Mutations in a minibinder against a DUF4198 domain-containing protein

The target is a DUF4198 domain-containing protein from Methanothrix.

Target sequence: MRHEFEESADLTKMVVGHELWLGQAKQEGDQREVSLLFGHNMRTDGVLNPARVKPLIYRPDGNTIQPTMSSESDRYRLRFPFAGDGCYTAIVDLVPIVVSQNSEGYHIGPKFQFKDVTYSGAIISMAKRIMPLGNDQLELKDPMHGIFEIVPSEARFRKGEDAEMRVFYEGRPLAGAELRVVSEKEGKEMAQIKTDDNGWAKTPMTEDGDWMFLAKHRDPTKKVNEEFDMTNFVTTLVMEVQ

Starting binder sequence: MKRAEILYIFHKQKVDVVEAEDVDKALESLRKKYKGEYFSVAVFSPDGSAVYIDFYPDGSKTETRVENLLL

The two are predicted to dock like this:
């Protein structure tokens, strides 16, 4: 019986403590693969409902490929053919959910379905991975896919250097956005940083391997009266630090 | 009172949320507005179910229904 999502996480954990990211990239012949993972601090502890998962691969030329998705006990594998050297971008959008909170905890659904709701919000999530394949890119040209998105300043980050990135909301730089920085190798949060007035943040890359940058944004203008009070956006960027 | 459907409308880098009493009419209006372009809509029903619709530039679409968003 598939209880992993319910047994390893209650709605509180889902709402405030867990994230999704695109990790564990590998090459198998002319196929490339990245995994959609769900958990905390880059440690997986379940999988999401696959019907919510909308994956997409951007090729270096800007055209898109629909990857194939297959399930494993702790991840979804996204596979696509290599289509020449360059910077690929893997994207997953999650279909939104609505969550309501009352004295009994968090519940799935709009506020009218529950008693004495103190908060209700929609949650929109995206995960991104920048994948320079075949050679280095001197300058990244991120496709700017998402509504709420972290954009790195370059296609590769290197151990011993600062990583620099910009946060956008609805196509505009977002000042004061808070990011959590996680190293998979260290298995922990390495920093909490904030974007400046022009939407830029930076942090030192002290280890090689996959790093995740996680940001959240709340927009109270994206609401439906009597249904939910705001929309929450969550976005992750994974980069392999060399 | 009949409760309206909730539509999340995704086009490029923008998202809008609206209520619609007549979803088919709202979707028809959006198809005209975004003719020749990709966009997507998440339709939330009062019963807690959702339908996710991708509209492609060639006029085709795909639908996915989700009845339990967490499981």

All structures and effects on binding here are a prediction model's presumably reasonable guesses, and none has been measured.

Q13T is predicted to improve binding over the starting design, the first parent. In a binder loop, Gln13 lies against the target's Met144 and hydrogen bonds to its backbone. Thr13 gives that up and rests on the target's Glu170 and Gly171 instead. The shorter, less flexible side chain may settle more easily between these target loops. This variant becomes the parent.

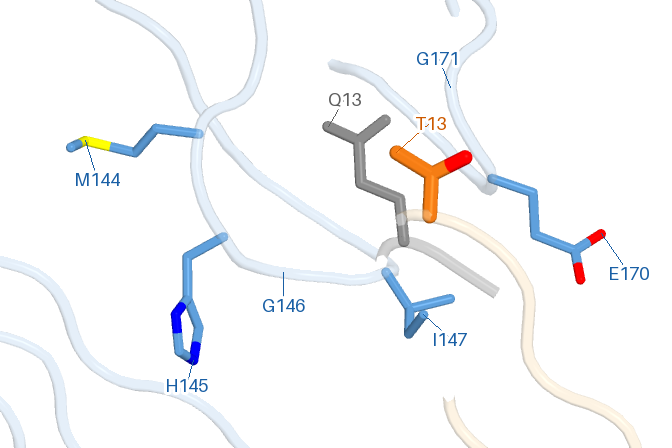
Q13T near the target's Met144, Glu170 and Gly171, with the old side chain in gray, the new one in orange and target residues in blue. Throughout, dashed lines are the polar contacts of just the one model drawn; the text counts only contacts that most of the models share.

For D54L, the computed verdict on binding is strongly unfavorable. Asp54, on the binder's fourth strand, forms a salt bridge with the target's Lys54. With leucine there, the model finds no reliable way to place the binder. Leucine is similar in shape but cannot balance the lysine's charge, which suggests that the charge pair helps anchor the complex. Asp54 stays.

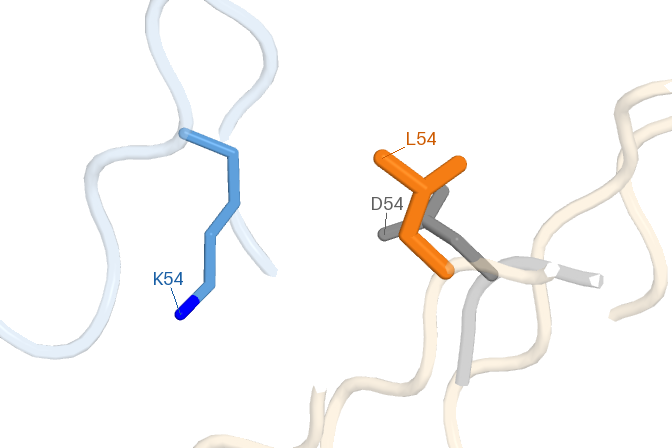
D54L beside the target's Lys54.

If K14N/V17E is introduced, the forecast is a large impairment of binding. Both positions are on the binder's second strand, where Lys14 touches the target's Glu170 and Val17 lies along its Lys222, Lys223 and Val224. The variant has no dependable bound structure to inspect. Losing a positive charge near a glutamate could hurt, as could putting a carboxylate in place of a nonpolar contact, but the two effects cannot be separated. Neither mutation is kept.

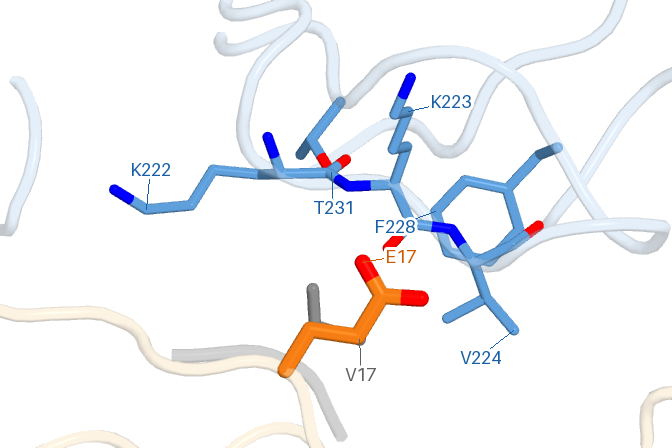
V17E, with the variant overlaid on the parent's pose, near the target's Lys222, Lys223, Val224 and Phe228.

The binder with Y8F is expected to bind much more avidly than the parent. Tyr8, on the first strand, sits among the target's Ala122, Ile124 and Phe228 and hydrogen bonds to its Thr231. Phe8 loses the threonine, keeps the nonpolar neighbors and adds the target's Pro96 and Val98. Nearby, the backbone of binder Val15 gains a hydrogen bond to the target's Lys222. Burying a hydroxyl means stripping it of water, and in so hydrophobic a pocket the bond to Thr231 probably does not repay that cost. Y8F is carried forward.

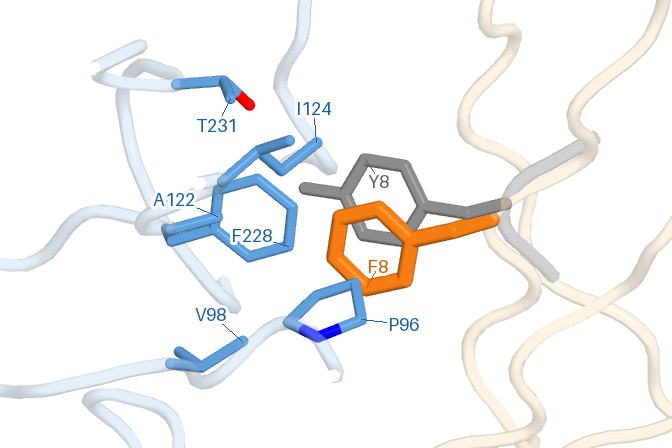
Y8F among the target's Pro96, Val98, Ala122, Ile124, Phe228 and Thr231.

Computationally, the binder carrying T13Q/V66A compares unfavorably with the parent. Gln13 recovers its hydrogen bond to the backbone of the target's Met144 and trades contact with Gly171 for Gly146. On the fifth strand, Ala66 still touches the target's Ala51, as valine does. The binder's tail loosens, with Leu70 leaving the target's Glu7 and Leu71 leaving its Asp10 and Phe38. The result agrees with the earlier preference for threonine at position 13, though the smaller alanine may share the blame. The parent is unchanged.

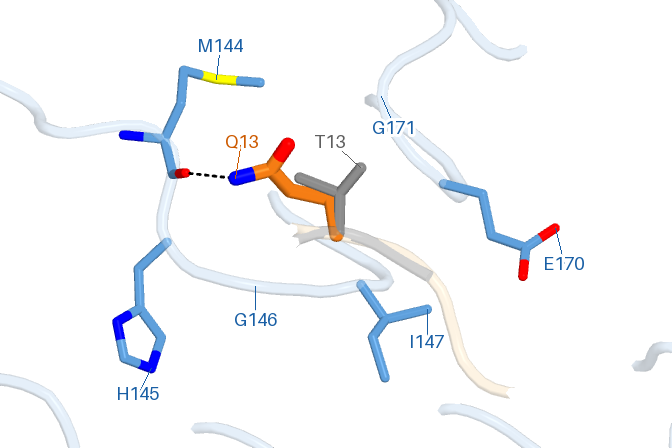
T13Q near the target's Met144, Gly146, Glu170 and Gly171.

V66I has essentially no predicted effect on binding. Isoleucine keeps valine's contact with the target's Ala51 and extends to its Val95. The binder's Leu71 gains a backbone hydrogen bond with the target's Asn49 but loses touch with its Phe38 and Leu48, so gains and losses may cancel. The parent retains Val66.

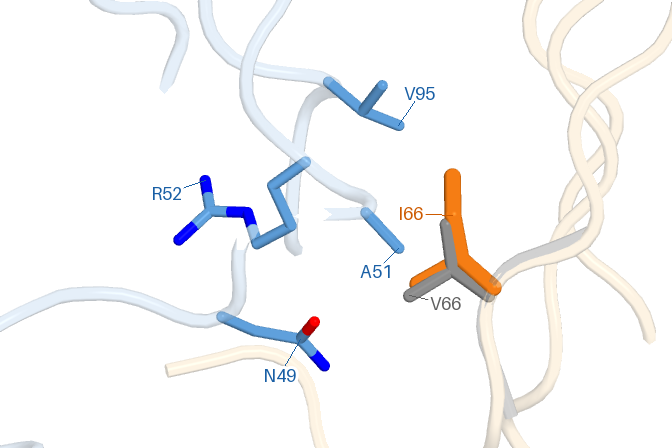
V66I beside the target's Ala51 and Val95.

With L70S, the modelled verdict on binding is favorable. Leu70, in the binder's C-terminal tail, lies against the target's Glu7, Leu11 and Ile108, whereas Ser70 hydrogen bonds to its Asn49. The neighboring binder residue Leu71 now reaches Leu11 and forms a backbone hydrogen bond to the target's Arg52. The binder's Asn68 loses its backbone bond to Asn49. A small polar residue seems to let the tail reseat itself, with serine holding the asparagine and the last leucine taking over some of the hydrophobic contact. This variant is the new parent.

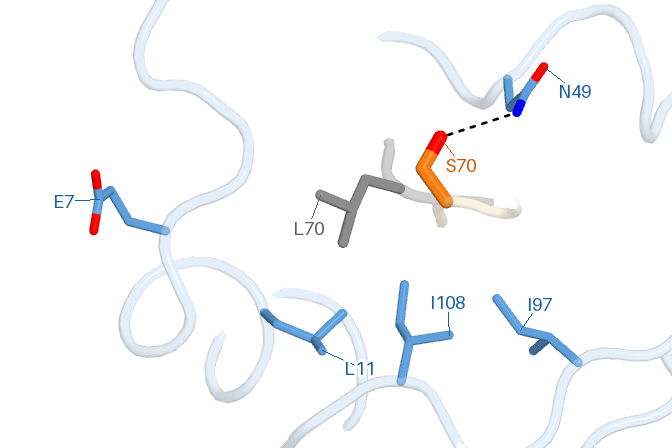
L70S near the target's Glu7, Leu11, Asn49 and Ile108.

If K12P is introduced, binding is predicted to suffer. Lys12, in the loop between the first two strands, only grazes the target's His145, and Pro12 only brushes its Gly146, Ile147, Glu170 and Gly171. The losses fall on nearby binder residues: Phe10 leaves Ile147, Thr13 leaves Glu170, and Val15 loses its backbone hydrogen bond to the target's Lys222. Proline restricts the backbone and may bend the loop enough to displace these neighbors. Lys12 stays.

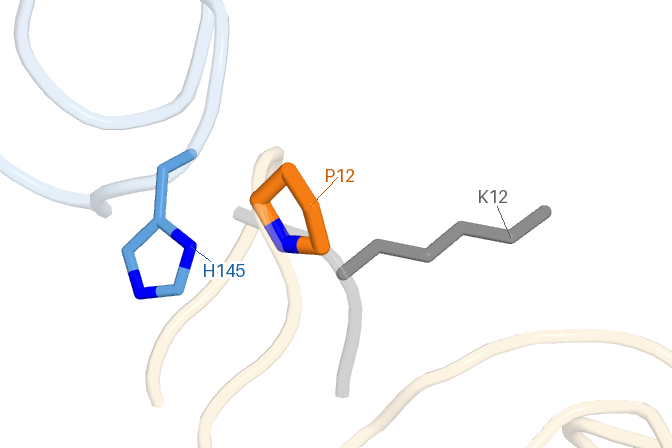
K12P beside the target's His145.

The binder with V66L should, by the model's estimate, bind less avidly than the parent. Val66 is by now only just in reach of the target's Ala51, while Leu66 meets both Ala51 and Arg52. Elsewhere, binder Ile6 loses the target's Val224. The local contacts do not explain the decline, although leucine is generally less suited to a strand than the beta-branched valine and isoleucine. The mutation is dropped.

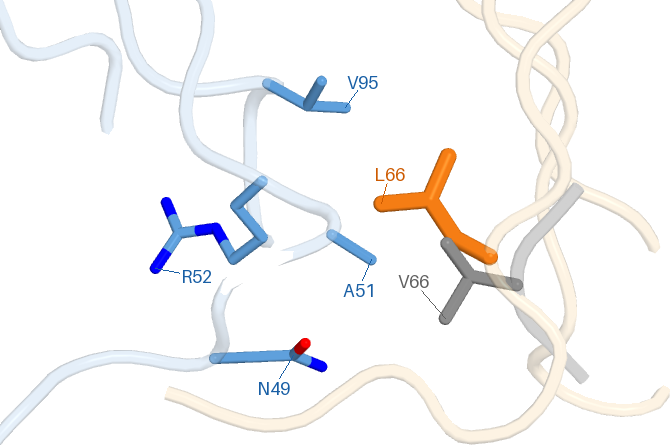
V66L beside the target's Ala51 and Arg52.

In the computation, the binder carrying V15Y performs comparably to the parent. Val15, on the second strand, touches the target's Ile147 and Phe233 and makes backbone hydrogen bonds to its Glu170 and Lys222. Tyr15 keeps all of this, also meets the target's Ile124, Lys222 and Thr231, and hydrogen bonds to the threonine. However, binder Phe8 loses Ile124 and binder Ile6 loses the target's Phe228. The large ring appears to gain its contacts at its neighbors' expense. Val15 is retained.

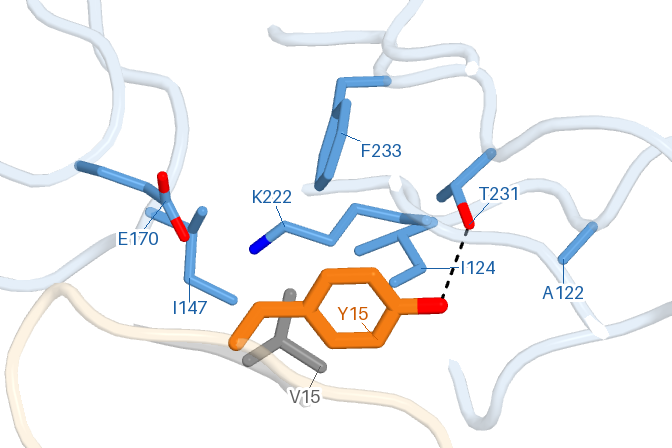
V15Y among the target's Ile124, Ile147, Glu170, Lys222, Thr231 and Phe233.

I6V/T13V leaves predicted binding about the same. On the first strand, Val6 touches the same target residues as isoleucine: Val224, Glu227 and Phe228. Val13 keeps threonine's contact with the target's Glu170 and adds Gly171. Valine and threonine are nearly the same shape, so position 13 may depend more on a compact branched side chain than on a hydroxyl, though opposing effects could be hidden in the pair. Neither mutation is adopted.

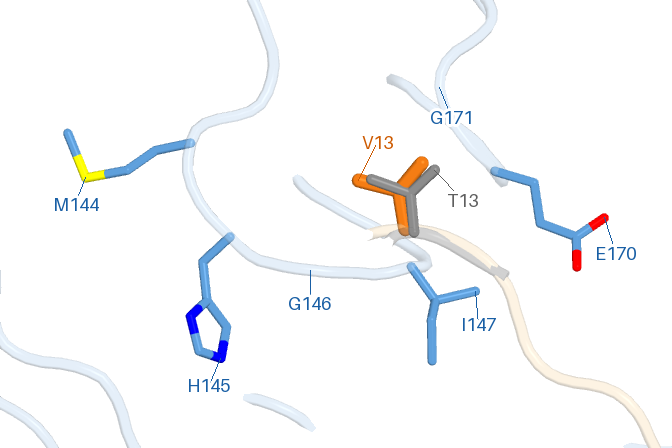
T13V near the target's Glu170 and Gly171.

For F8L, the predicted verdict on binding is strongly unfavorable. Phe8 spans the target's Pro96, Ala122, Ile124 and Phe228, but Leu8 reaches only Pro96 and Ile124. Binder residues Val15 and Leu71 also lose backbone hydrogen bonds to the target's Glu170 and Arg52, respectively. Together with the tyrosine result, this suggests that the pocket needs a side chain that is both nonpolar and as long and flat as a phenyl ring. Phe8 stays.

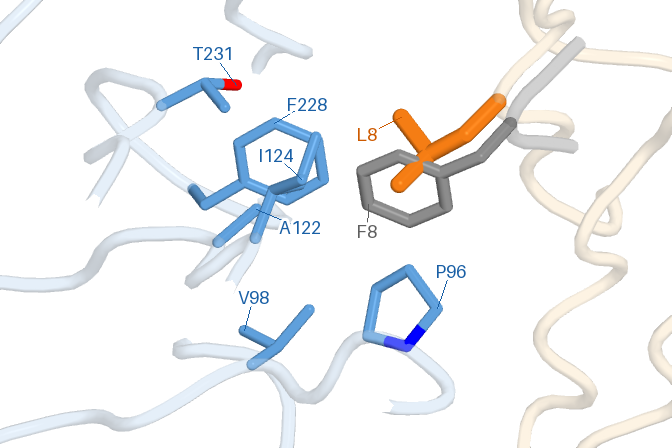
F8L among the target's Pro96, Ala122, Ile124 and Phe228.

If A50I/V66I is introduced, the expected result is an improvement in binding. Ala50, on the fourth strand, has no consistent contact with the target, and Ile50 lightly touches its Val95 and Pro96. Ile66 goes beyond valine's marginal contact with the target's Ala51 to lie against Ala51, Arg52 and Val95. Binder Phe44 picks up the target's Val98, and binder Leu69 shifts from Arg52 and Ile97 to the target's Ile108. The isoleucines may together fill out the nonpolar surface around Val95. V66I alone was neutral, but that was before L70S, so neither mutation can take sole credit. Both are carried forward.

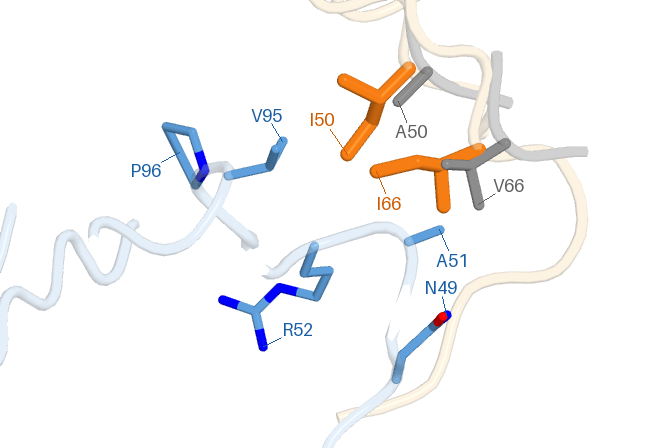
A50I/V66I near the target's Ala51, Arg52, Val95 and Pro96.

The binder with I6V is predicted to bind about as avidly as the parent. Valine again preserves isoleucine's contacts with the target's Val224, Glu227 and Phe228, so the extra methyl group seems to add little. This also makes it likelier that T13V was near neutral in the earlier pair. The parent keeps Ile6.

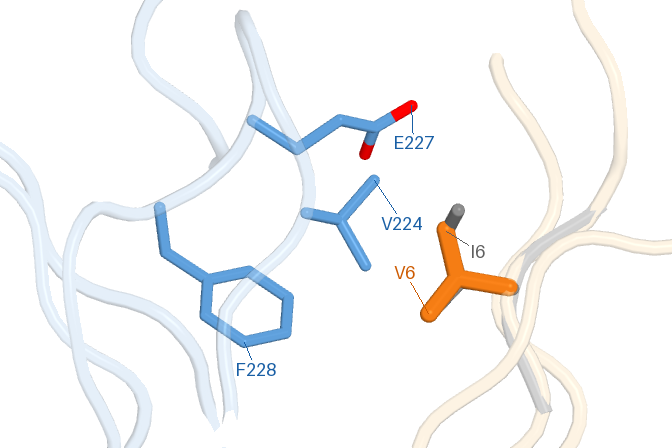
I6V beside the target's Val224, Glu227 and Phe228.

Computationally, the binder carrying V17I is on a par with the parent. Val17 rests on the target's Phe228, and Ile17 keeps that contact while reaching its Lys222. Binder Val15 also gains the target's Ile124. The site apparently has room for the larger side chain without rewarding it, and Val17 stays.

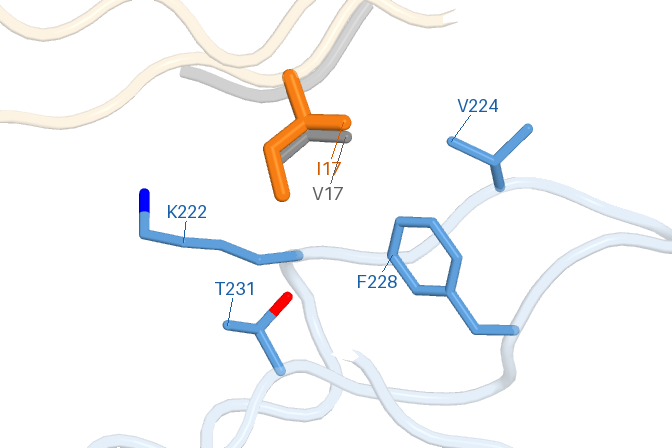
V17I beside the target's Lys222 and Phe228.

The best design overall carries Y8F/Q13T/A50I/V66I/L70S. Its interface is modelled with confidence, and it is predicted to bind far better than the starting design.

Final binder sequence: MKRAEILFIFHKTKVDVVEAEDVDKALESLRKKYKGEYFSVAVFSPDGSIVYIDFYPDGSKTETRIENLSL

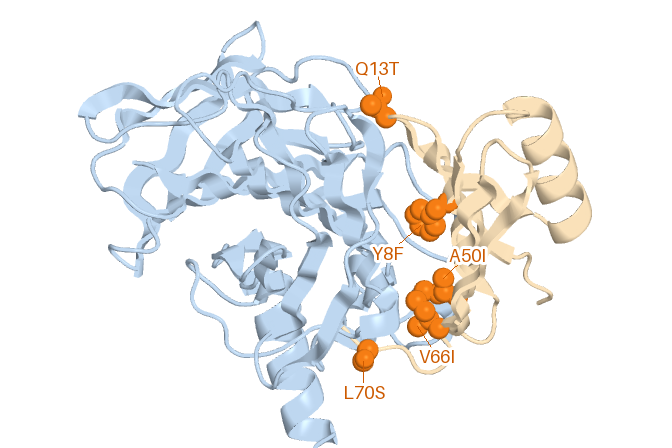
The whole final complex, with the target in pale blue, the binder in pale orange and the side chains that differ from the start as orange spheres.

Against this target, the predictions favor a broad nonpolar strand face held by a few polar anchors. The clearest preferences are for phenylalanine at binder position 8, in the pocket formed by the target's Pro96, Ala122, Ile124 and Phe228, and for aspartate at binder position 54, opposite the target's Lys54. Binder residues Phe10, Ala42, Phe44 and Tyr52 cover the target's surface from Val95 to Val98, though none was varied. Valine suffices at binder positions 6, 15 and 17, with position 15 also supplying backbone hydrogen bonds to the target's Glu170 and Lys222.

At the edges, the predictions favor a compact branched residue such as threonine at binder position 13 and isoleucines together at 50 and 66. They also favor serine at 70, which bonds to the target's Asn49 while binder Leu71 lies against the target's Leu11, Met14, Val15 and Ile97. They argue against tyrosine or leucine at binder position 8, proline at 12, glutamine at 13, leucine at 54 or 66, and the K14N/V17E pair. An added hydrogen bond or a bulkier side chain does not by itself improve predicted binding, particularly when neighboring residues lose contacts in exchange.